# Mutations in an antibody Fv directed at a Sphingobacterium DnaA C-terminal domain-containing protein

The surface covered by the binder comprised an arginine-bearing loop near the target's N terminus, the helix following it, several nearby glutamates and a basic C-terminal stretch. The target was a chromosomal replication initiator DnaA C-terminal domain-containing protein from an unclassified Sphingobacterium, and the binder was an antibody Fv. All structures and binding effects described here were computed, and none was measured.

Target sequence: MTPLIYAGLDRPFRMAFTNRYQDPIVYTVYELMNVTQEEIASKSRLRKLSVARCLISYFLRRDTSMSLLEIGEVFGGRDHSTVIYQINQYKDLYTTDKHFRSLADKIQSRLANYDQKRSKSRI

Starting design: VH: QVELVQSGAEVKKPGESLKISCKGSGYTSTKDIIGWVRQAPGKGLEWMGEINLKDSKTEYSPSFQGQVTISADKSISTAYLQWSSLKASDTAMYYCARNKPFYIAYGYWGQGTLVTVSS VL: DIALTQPASVSGSPGQSITISCTGTSSDVGIYPALSWYQQHPGKAPKLMIYEGRMRPSGVSNRFSGSKSGNTASLTISGLQAEDEADYYCSSFDFFEGILVFGGGTKLTVL

This is the structural model for those sequences.
Amino acid sequence: MTPLIYAGLDRPFRMAFTNRYQDPIVYTVYELMNVTQEEIASKSRLRKLSVARCLISYFLRRDTSMSLLEIGEVFGGRDHSTVIYQINQYKDLYTTDKHFRSLADKIQSRLANYDQKRSKSRI
Amino acid sequence: QVELVQSGAEVKKPGESLKISCKGSGYTSTKDIIGWVRQAPGKGLEWMGEINLKDSKTEYSPSFQGQVTISADKSISTAYLQWSSLKASDTAMYYCARNKPFYIAYGYWGQGTLVTVSS
Amino acid sequence: DIALTQPASVSGSPGQSITISCTGTSSDVGIYPALSWYQQHPGKAPKLMIYEGRMRPSGVSNRFSGSKSGNTASLTISGLQAEDEADYYCSSFDFFEGILVFGGGTKLTVL
């Protein structure tokens, strides 16, 4: 397991990567929540966008080698403390909010299925 | 301002090697992808493959795997498309393109390099 | 594998609205937010007109709009003008294979 496990992130697998290894994560959230890169990079504080940023931050941190700064660039240049906050919000919401948990579990299922199919096609 | 400048037109014979280039500016994105797109005369656009300039990792269309080599020299912000042995069917316009930062879409395109291969 | 099917040609008169379709062969995540449209005039490089299915880059006329329904994306050009006569390509990303795919292209003729 990578050092990220000691940061409190559970990574039972690493995604099978393309050249664009973050894209399955961000595009899964974009589709399921009907949001765009422009919207999540904006300064808008709409709850839908805040939830999307939490989901993206968590899965990028867990499933990629992106730094906190690189993750912040996805959100229009947000600093590392904002990214840490979003990751912690994910953890809190996952344990306390049934609707958030259902959405997070759906994203996890899609990513796991996607990664598994990709690994098999490369054998 | 992002700009992609390709090397000039080439006239070659079958069996010759060729390496064409695509020089860019503004390569500071966390997601610097340069793709190569072929367009045979009178035909549509065909994606050949791409290279991630951050780690030099390549992806190829199955149709072009083993037919060409995509490479880069990060120190001069340049990507390359290379053939070891040209065929007449390689006659086409070749475009390089760069992704819009954080998107899959190609937001910036080179002017094209016409490659003519004839005996 | 994702394949993107476009009509070979469409035509319209100045001032009309026309729609160009782009239909995928599978319903995976890669088609909708990753879908883009390119315009190409003869002898020129392609130009990005729509990205993420519906977003216009700076400098692209609001006469161009993108939409989607099921596995089909649509490019709509309103107030058709002579300079809109060009080839139009859709493109998306195959997340299973890690490759980018272009549609076959649609020739738009302005009559």

Numbering runs sequentially along each chain. Binder residues are marked heavy or light, and unmarked residues belong to the target. Each mutant was made from, and compared with, the template: the best design up to that point.

(1) Light G98R placed arginine at a CDR-L3 position that had only grazed R118. The mutation was computed to be neutral and was not kept. The arginine lay against F17, but light-chain contacts with Y30, Q37 and E38 were lost, possibly offsetting that gain.

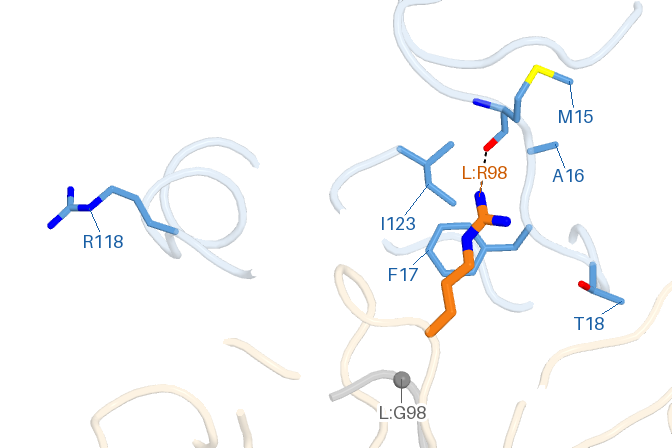
Light G98R near F17 and R118, with the old residue gray, the new one orange and target residues blue. These views use one predicted model apiece and draw its polar contacts as dashes; the text follows the consensus of the predictions, so the two can differ.

(2) Heavy K57L was paired with light D28R. The CDR-H2 lysine had rested on T18 and N19, its backbone hydrogen-bonded to N19, while the aspartate had brushed E31. The pair was computed to be unfavorable. No reliable binding pose emerged, so contacts could not explain the result.

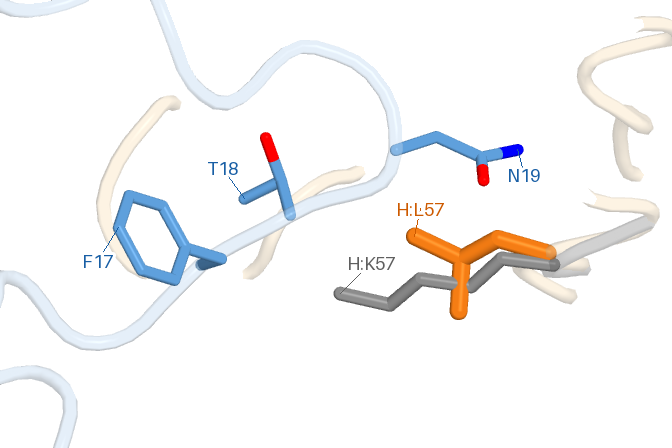
Heavy K57L, overlaid on the template's pose, beside F17, T18 and N19.

(3) Heavy I104P and light F93W altered two residues lying against R20. The CDR-H3 isoleucine had also touched D23 and Y27 and made a backbone hydrogen bond to R20. The computed effect was negligible. Both new side chains met Q22 and the proline retained Y27, perhaps compensating for lost R20 contacts.

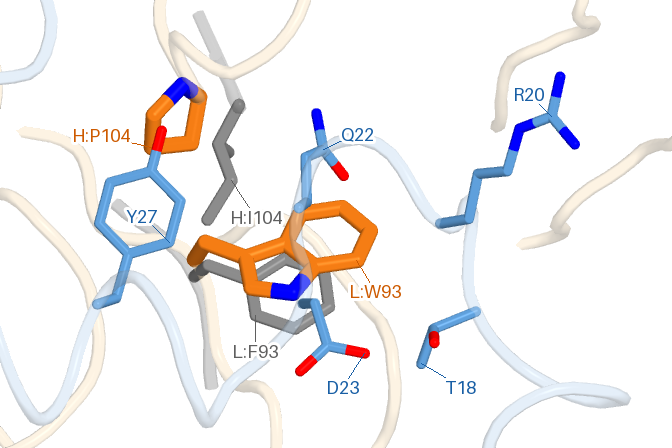
Heavy I104P and light F93W with R20, Q22, D23 and Y27.

(4) Heavy Y103H/I104V was combined with light R54L. The tyrosine had contacted Q37 and hydrogen-bonded to E38, the isoleucine had engaged R20, D23 and Y27, and the arginine had skimmed T36 and E39. Computation found the mutant unfavorable. It could not be placed on the target with confidence, and no single mutation could be blamed.

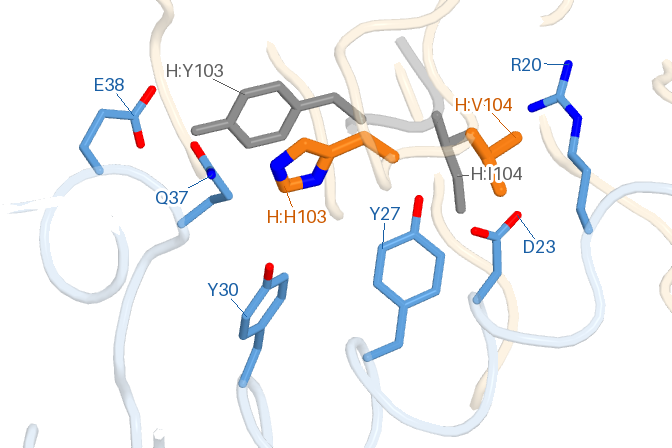
Heavy Y103H/I104V with R20, Y27, Q37 and E38.

(5) Light F93L removed a CDR-L3 ring that had rested against R20. This was computed to make little difference. Leucine scarcely reached R20, suggesting that the ring was dispensable in this template.

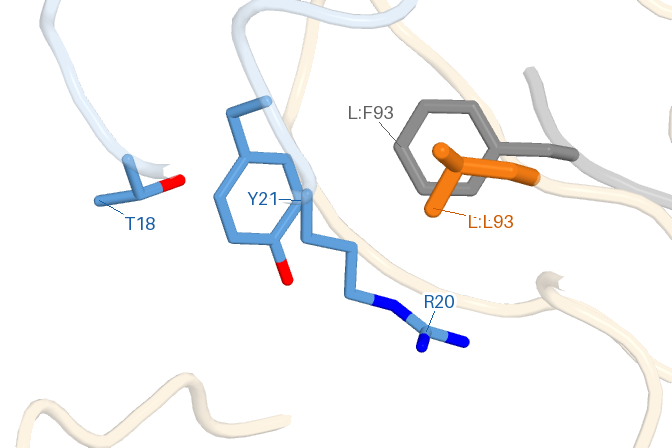
Light F93L near T18, R20 and Y21.

(6) Heavy K57N/Y103R and light Y32T replaced the lysine on T18 and N19, the tyrosine on Q37 and E38, and a CDR-L1 tyrosine marginally touching E31. The combination was computed to be neutral, leaving the starting design as template. Asparagine preserved the backbone bond to N19. Arginine kept Q37 and gave up the E38 bonds while gaining a backbone bond to R20, plausibly an even exchange.

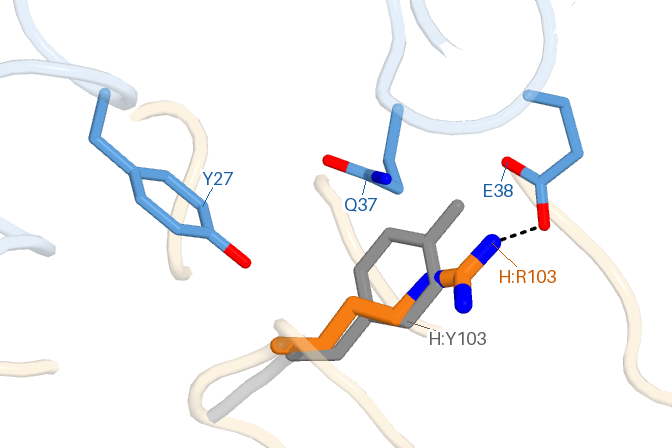
Heavy Y103R with Y27, Q37 and E38.

(7) Heavy K31N/D55N accompanied light F96I. The lysine had lain against R20, the aspartate had lacked a stable partner, and the phenylalanine had covered Y114 and K117. Computed to be favorable, this mutant became the template. Isoleucine kept both contacts and added a backbone hydrogen bond to R118, while the asparagines touched the target only lightly. The new bond or the removal of a positive charge beside R20 may have helped, but the contributions were not separated.

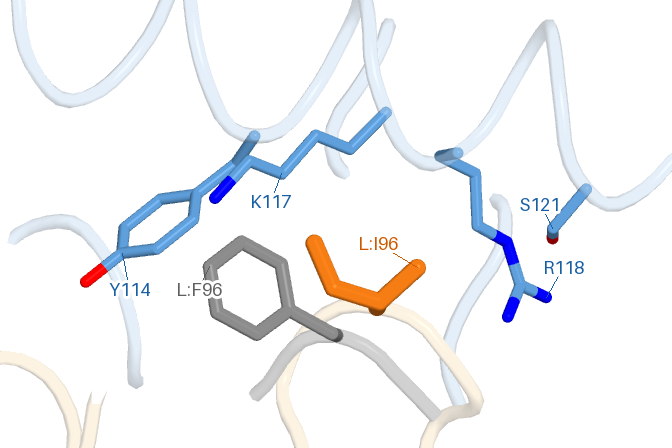
Light F96I among Y114, K117, R118 and S121.

(8) Heavy K57G removed the side chain from a residue whose backbone had bonded to N19. The change was computed to be favorable and was carried forward. Glycine itself made little contact, but heavy E50 gained a hydrogen bond to N19, and heavy N55 gained one to the T18 backbone. Its small size or backbone freedom probably let CDR-H2 settle against the target loop.

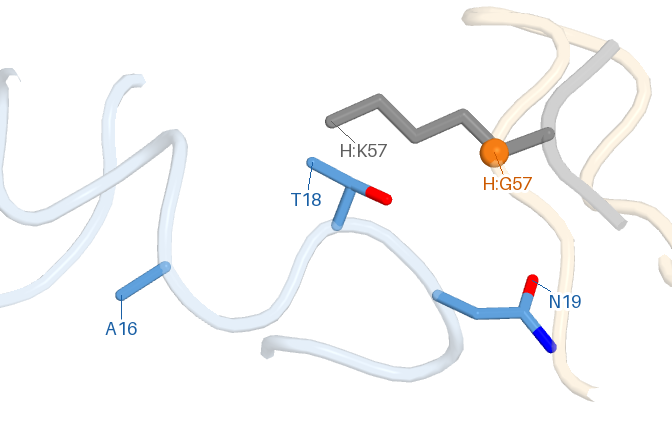
Heavy K57G beside A16, T18 and N19.

(9) Heavy G57N/Y106F changed the glycine bordering T18 and N19 and a tyrosine at the fringe of R20. The computed effect was strongly unfavorable. Asparagine contacted T18 and bonded to N19 through its backbone, yet heavy N55 lost its bond to T18 and heavy E50 its packing against R20. Restoring a side chain may have disturbed the loop's fit, although heavy Y106F could also have contributed.

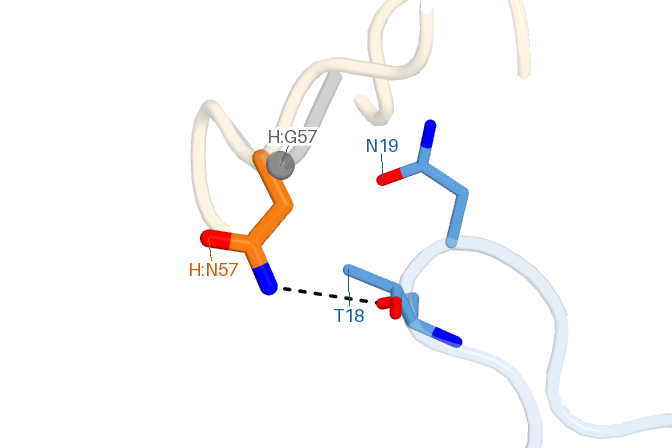
Heavy G57N near T18 and N19, with the template overlaid on the mutant's pose.

(10) Heavy S29N and light E97W replaced a serine with no lasting target contact and a glutamate hydrogen-bonded to S121 and, through its backbone, to R122. Together they were computed to be unfavorable. The asparagine remained unengaged. Tryptophan lay against S121 and R122 but lost the S121 bond, suggesting that bulk was a poor substitute for a carboxylate on this basic stretch.

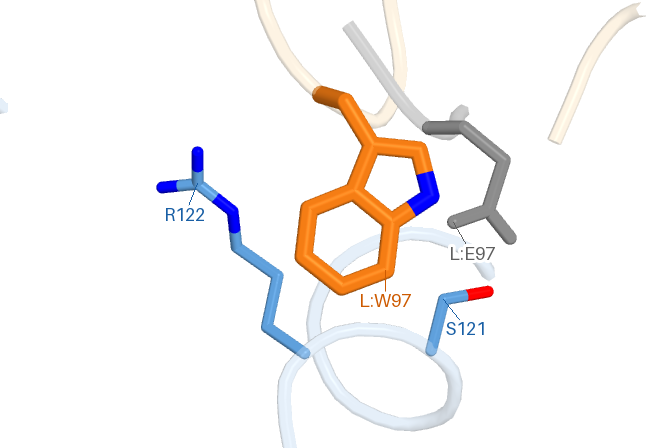
Light E97W with S121 and R122.

(11) Heavy N99Q was joined by light F95Y. The asparagine had grazed R20, whereas the phenylalanine had nestled among D23, P24, Y27 and Y114. This mutant was computed to be markedly unfavorable. Glutamine stayed peripheral, but tyrosine retained only Y114, and heavy I104 lost its backbone bond to R20. The added hydroxyl may have fitted the site poorly, though it was not tested alone.

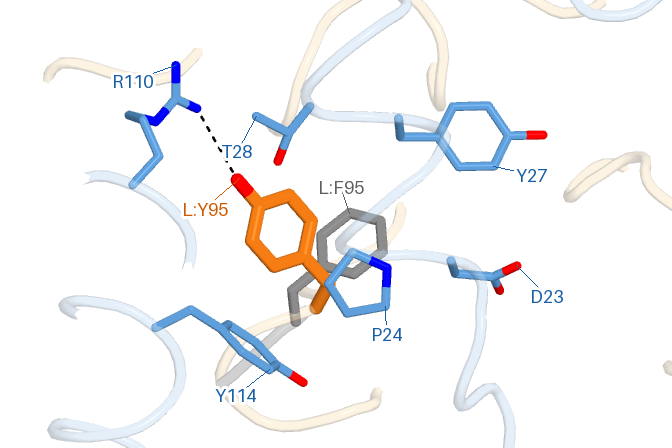
Light F95Y among D23, P24, Y27 and Y114.

(12) Heavy Y103S and light I31F/I96F changed the residues lying, respectively, on Q37, on E31, and on K117 and R118. Computation showed a large unfavorable effect. Serine lost Q37, light F31 lost E31, and light F96 met Y114 and K117. The binder shifted, and heavy I33 and heavy E50 lost contacts with the N19–R20 loop, a likely cost that could not be traced to one mutation.

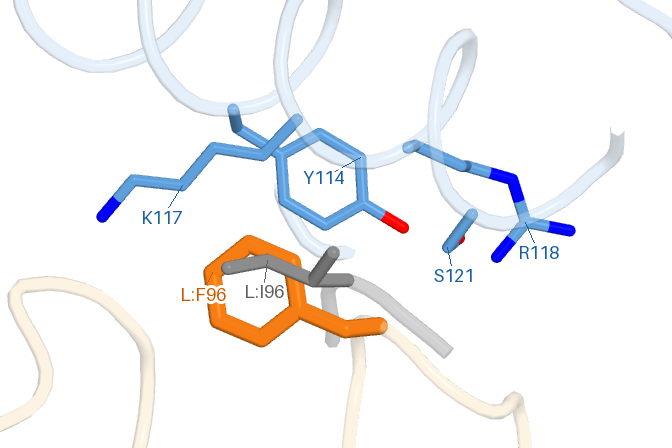
Light I96F with Y114, K117, R118 and S121.

(13) Heavy N52D introduced a charge at a CDR-H2 residue packed against N19. Despite the similar shape, it was computed to be highly unfavorable. Aspartate hardly touched N19, and the bond from heavy N55 to T18 disappeared. A carboxylate cannot donate hydrogen bonds as an amide does, which may explain its poor fit against this loop.

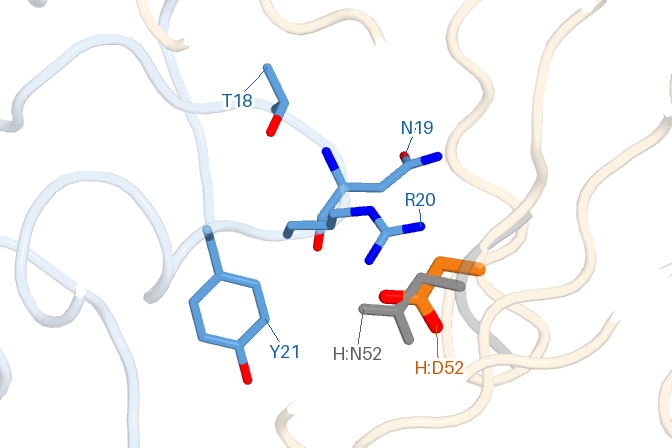
Heavy N52D beside T18, N19, R20 and Y21.

(14) Heavy I104P, now made alone, replaced an isoleucine that contacted R20, D23 and Y27 and formed backbone bonds to R20 and Y27. The result was computed to be strongly unfavorable. Of those interactions, proline kept only the R20 bond and the Y27 packing, probably because it has a shorter reach and no backbone NH. Its tolerance in mutant 3 may have depended on light F93W or on the earlier template.

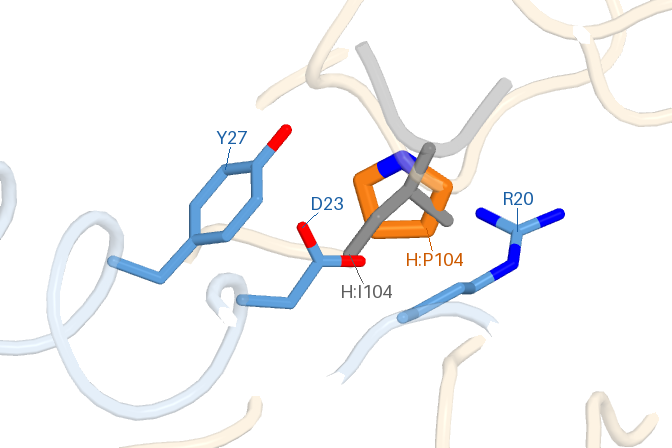
Heavy I104P with R20, D23 and Y27.

(15) Light E97A truncated the glutamate bonded to S121 and R122. The truncation was computed to be unfavorable. Alanine lost both bonds and merely brushed R118, and its neighbors lost packing on Y114 and R118. Taken with mutant 10, this suggested that the glutamate helped hold CDR-L3 in place.

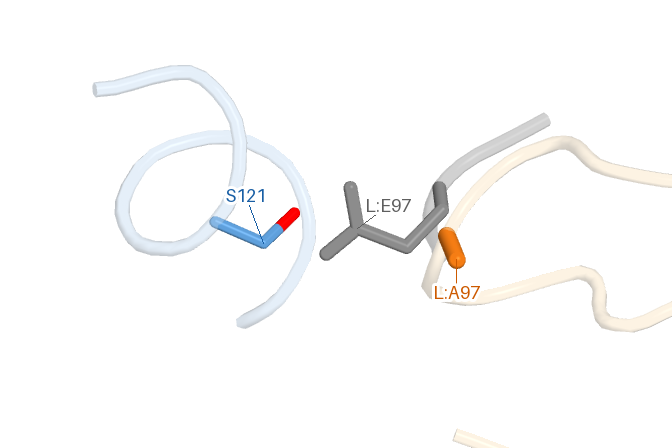
Light E97A near S121.

(16) Heavy E50Y replaced the glutamate that formed a salt bridge with R20 and a hydrogen bond with N19. The computed outcome was severely unfavorable. No dependable pose was obtained, so the cause could only be inferred: R20 lost its charge partner, and the larger ring may have crowded the loop.

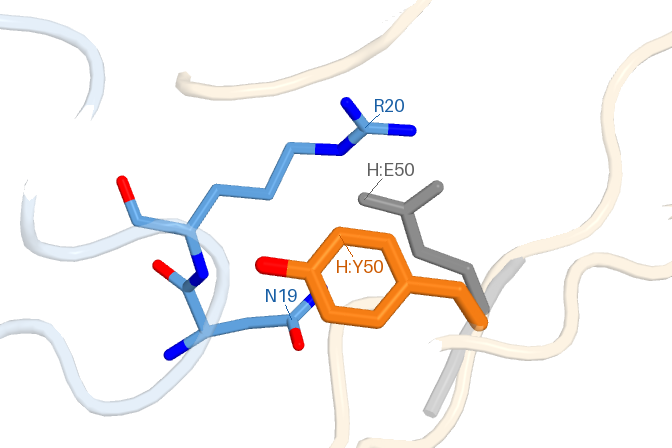
Heavy E50Y, overlaid on the template's pose, with N19 and R20.

(17) Light Y32F/F93L changed a tyrosine without a stable target contact and the phenylalanine against R20. The pair was computed to be favorable and was adopted. Light F32 grazed E31, light L93 maintained contact with R20, and light E97 gained a salt bridge to R122. Because light F93L alone had been neutral, the gain may have come from light Y32F, the pairing or the changed template.

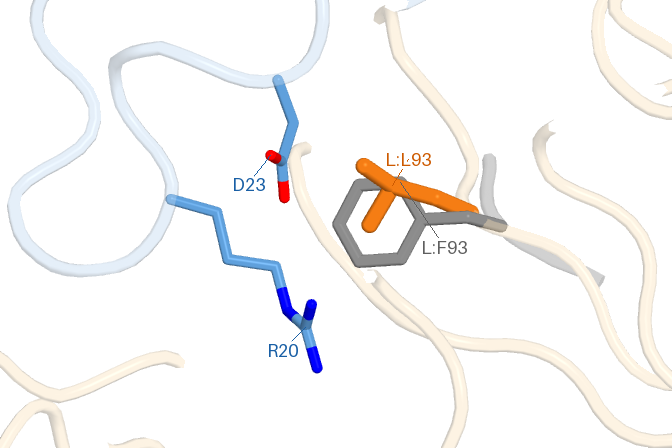
Light F93L beside R20 and D23.

The best design overall was mutant 17: VH: QVELVQSGAEVKKPGESLKISCKGSGYTSTNDIIGWVRQAPGKGLEWMGEINLKNSGTEYSPSFQGQVTISADKSISTAYLQWSSLKASDTAMYYCARNKPFYIAYGYWGQGTLVTVSS VL: DIALTQPASVSGSPGQSITISCTGTSSDVGIFPALSWYQQHPGKAPKLMIYEGRMRPSGVSNRFSGSKSGNTASLTISGLQAEDEADYYCSSLDFIEGILVFGGGTKLTVL

It carried heavy K31N/D55N/K57G and light Y32F/F93L/F96I. Its computed binding was far more favorable than that of the starting design, and its interface was predicted with confidence.

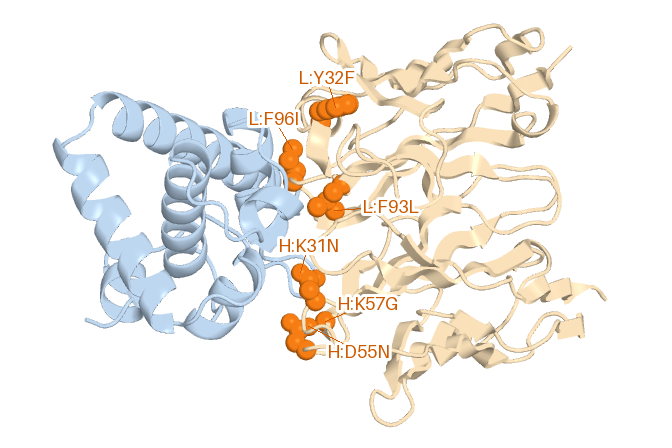
The final complex, with the target pale blue, the binder pale orange and side chains that differ from the start as orange spheres.

The predictions favored a close polar fit to the T18–R20 loop: an acid at heavy 50 to pair with R20, a neutral amide at heavy 52, and glycine at heavy 57, with heavy N55 bonding to the T18 backbone. Around Y27, they favored hydrophobic side chains, namely isoleucine at heavy 104 and phenylalanine at light 95. On the basic C-terminal stretch, they preferred glutamate at light 97, accompanied in the best design by isoleucine at light 96. Light 93 did not need an aromatic ring. The single changes computed to be unfavorable were tyrosine at heavy 50, aspartate at heavy 52, proline at heavy 104 and alanine at light 97. Tyrosine at light 95, tryptophan at light 97 and a restored side chain at heavy 57 were also disfavored, although that evidence came from combined mutations.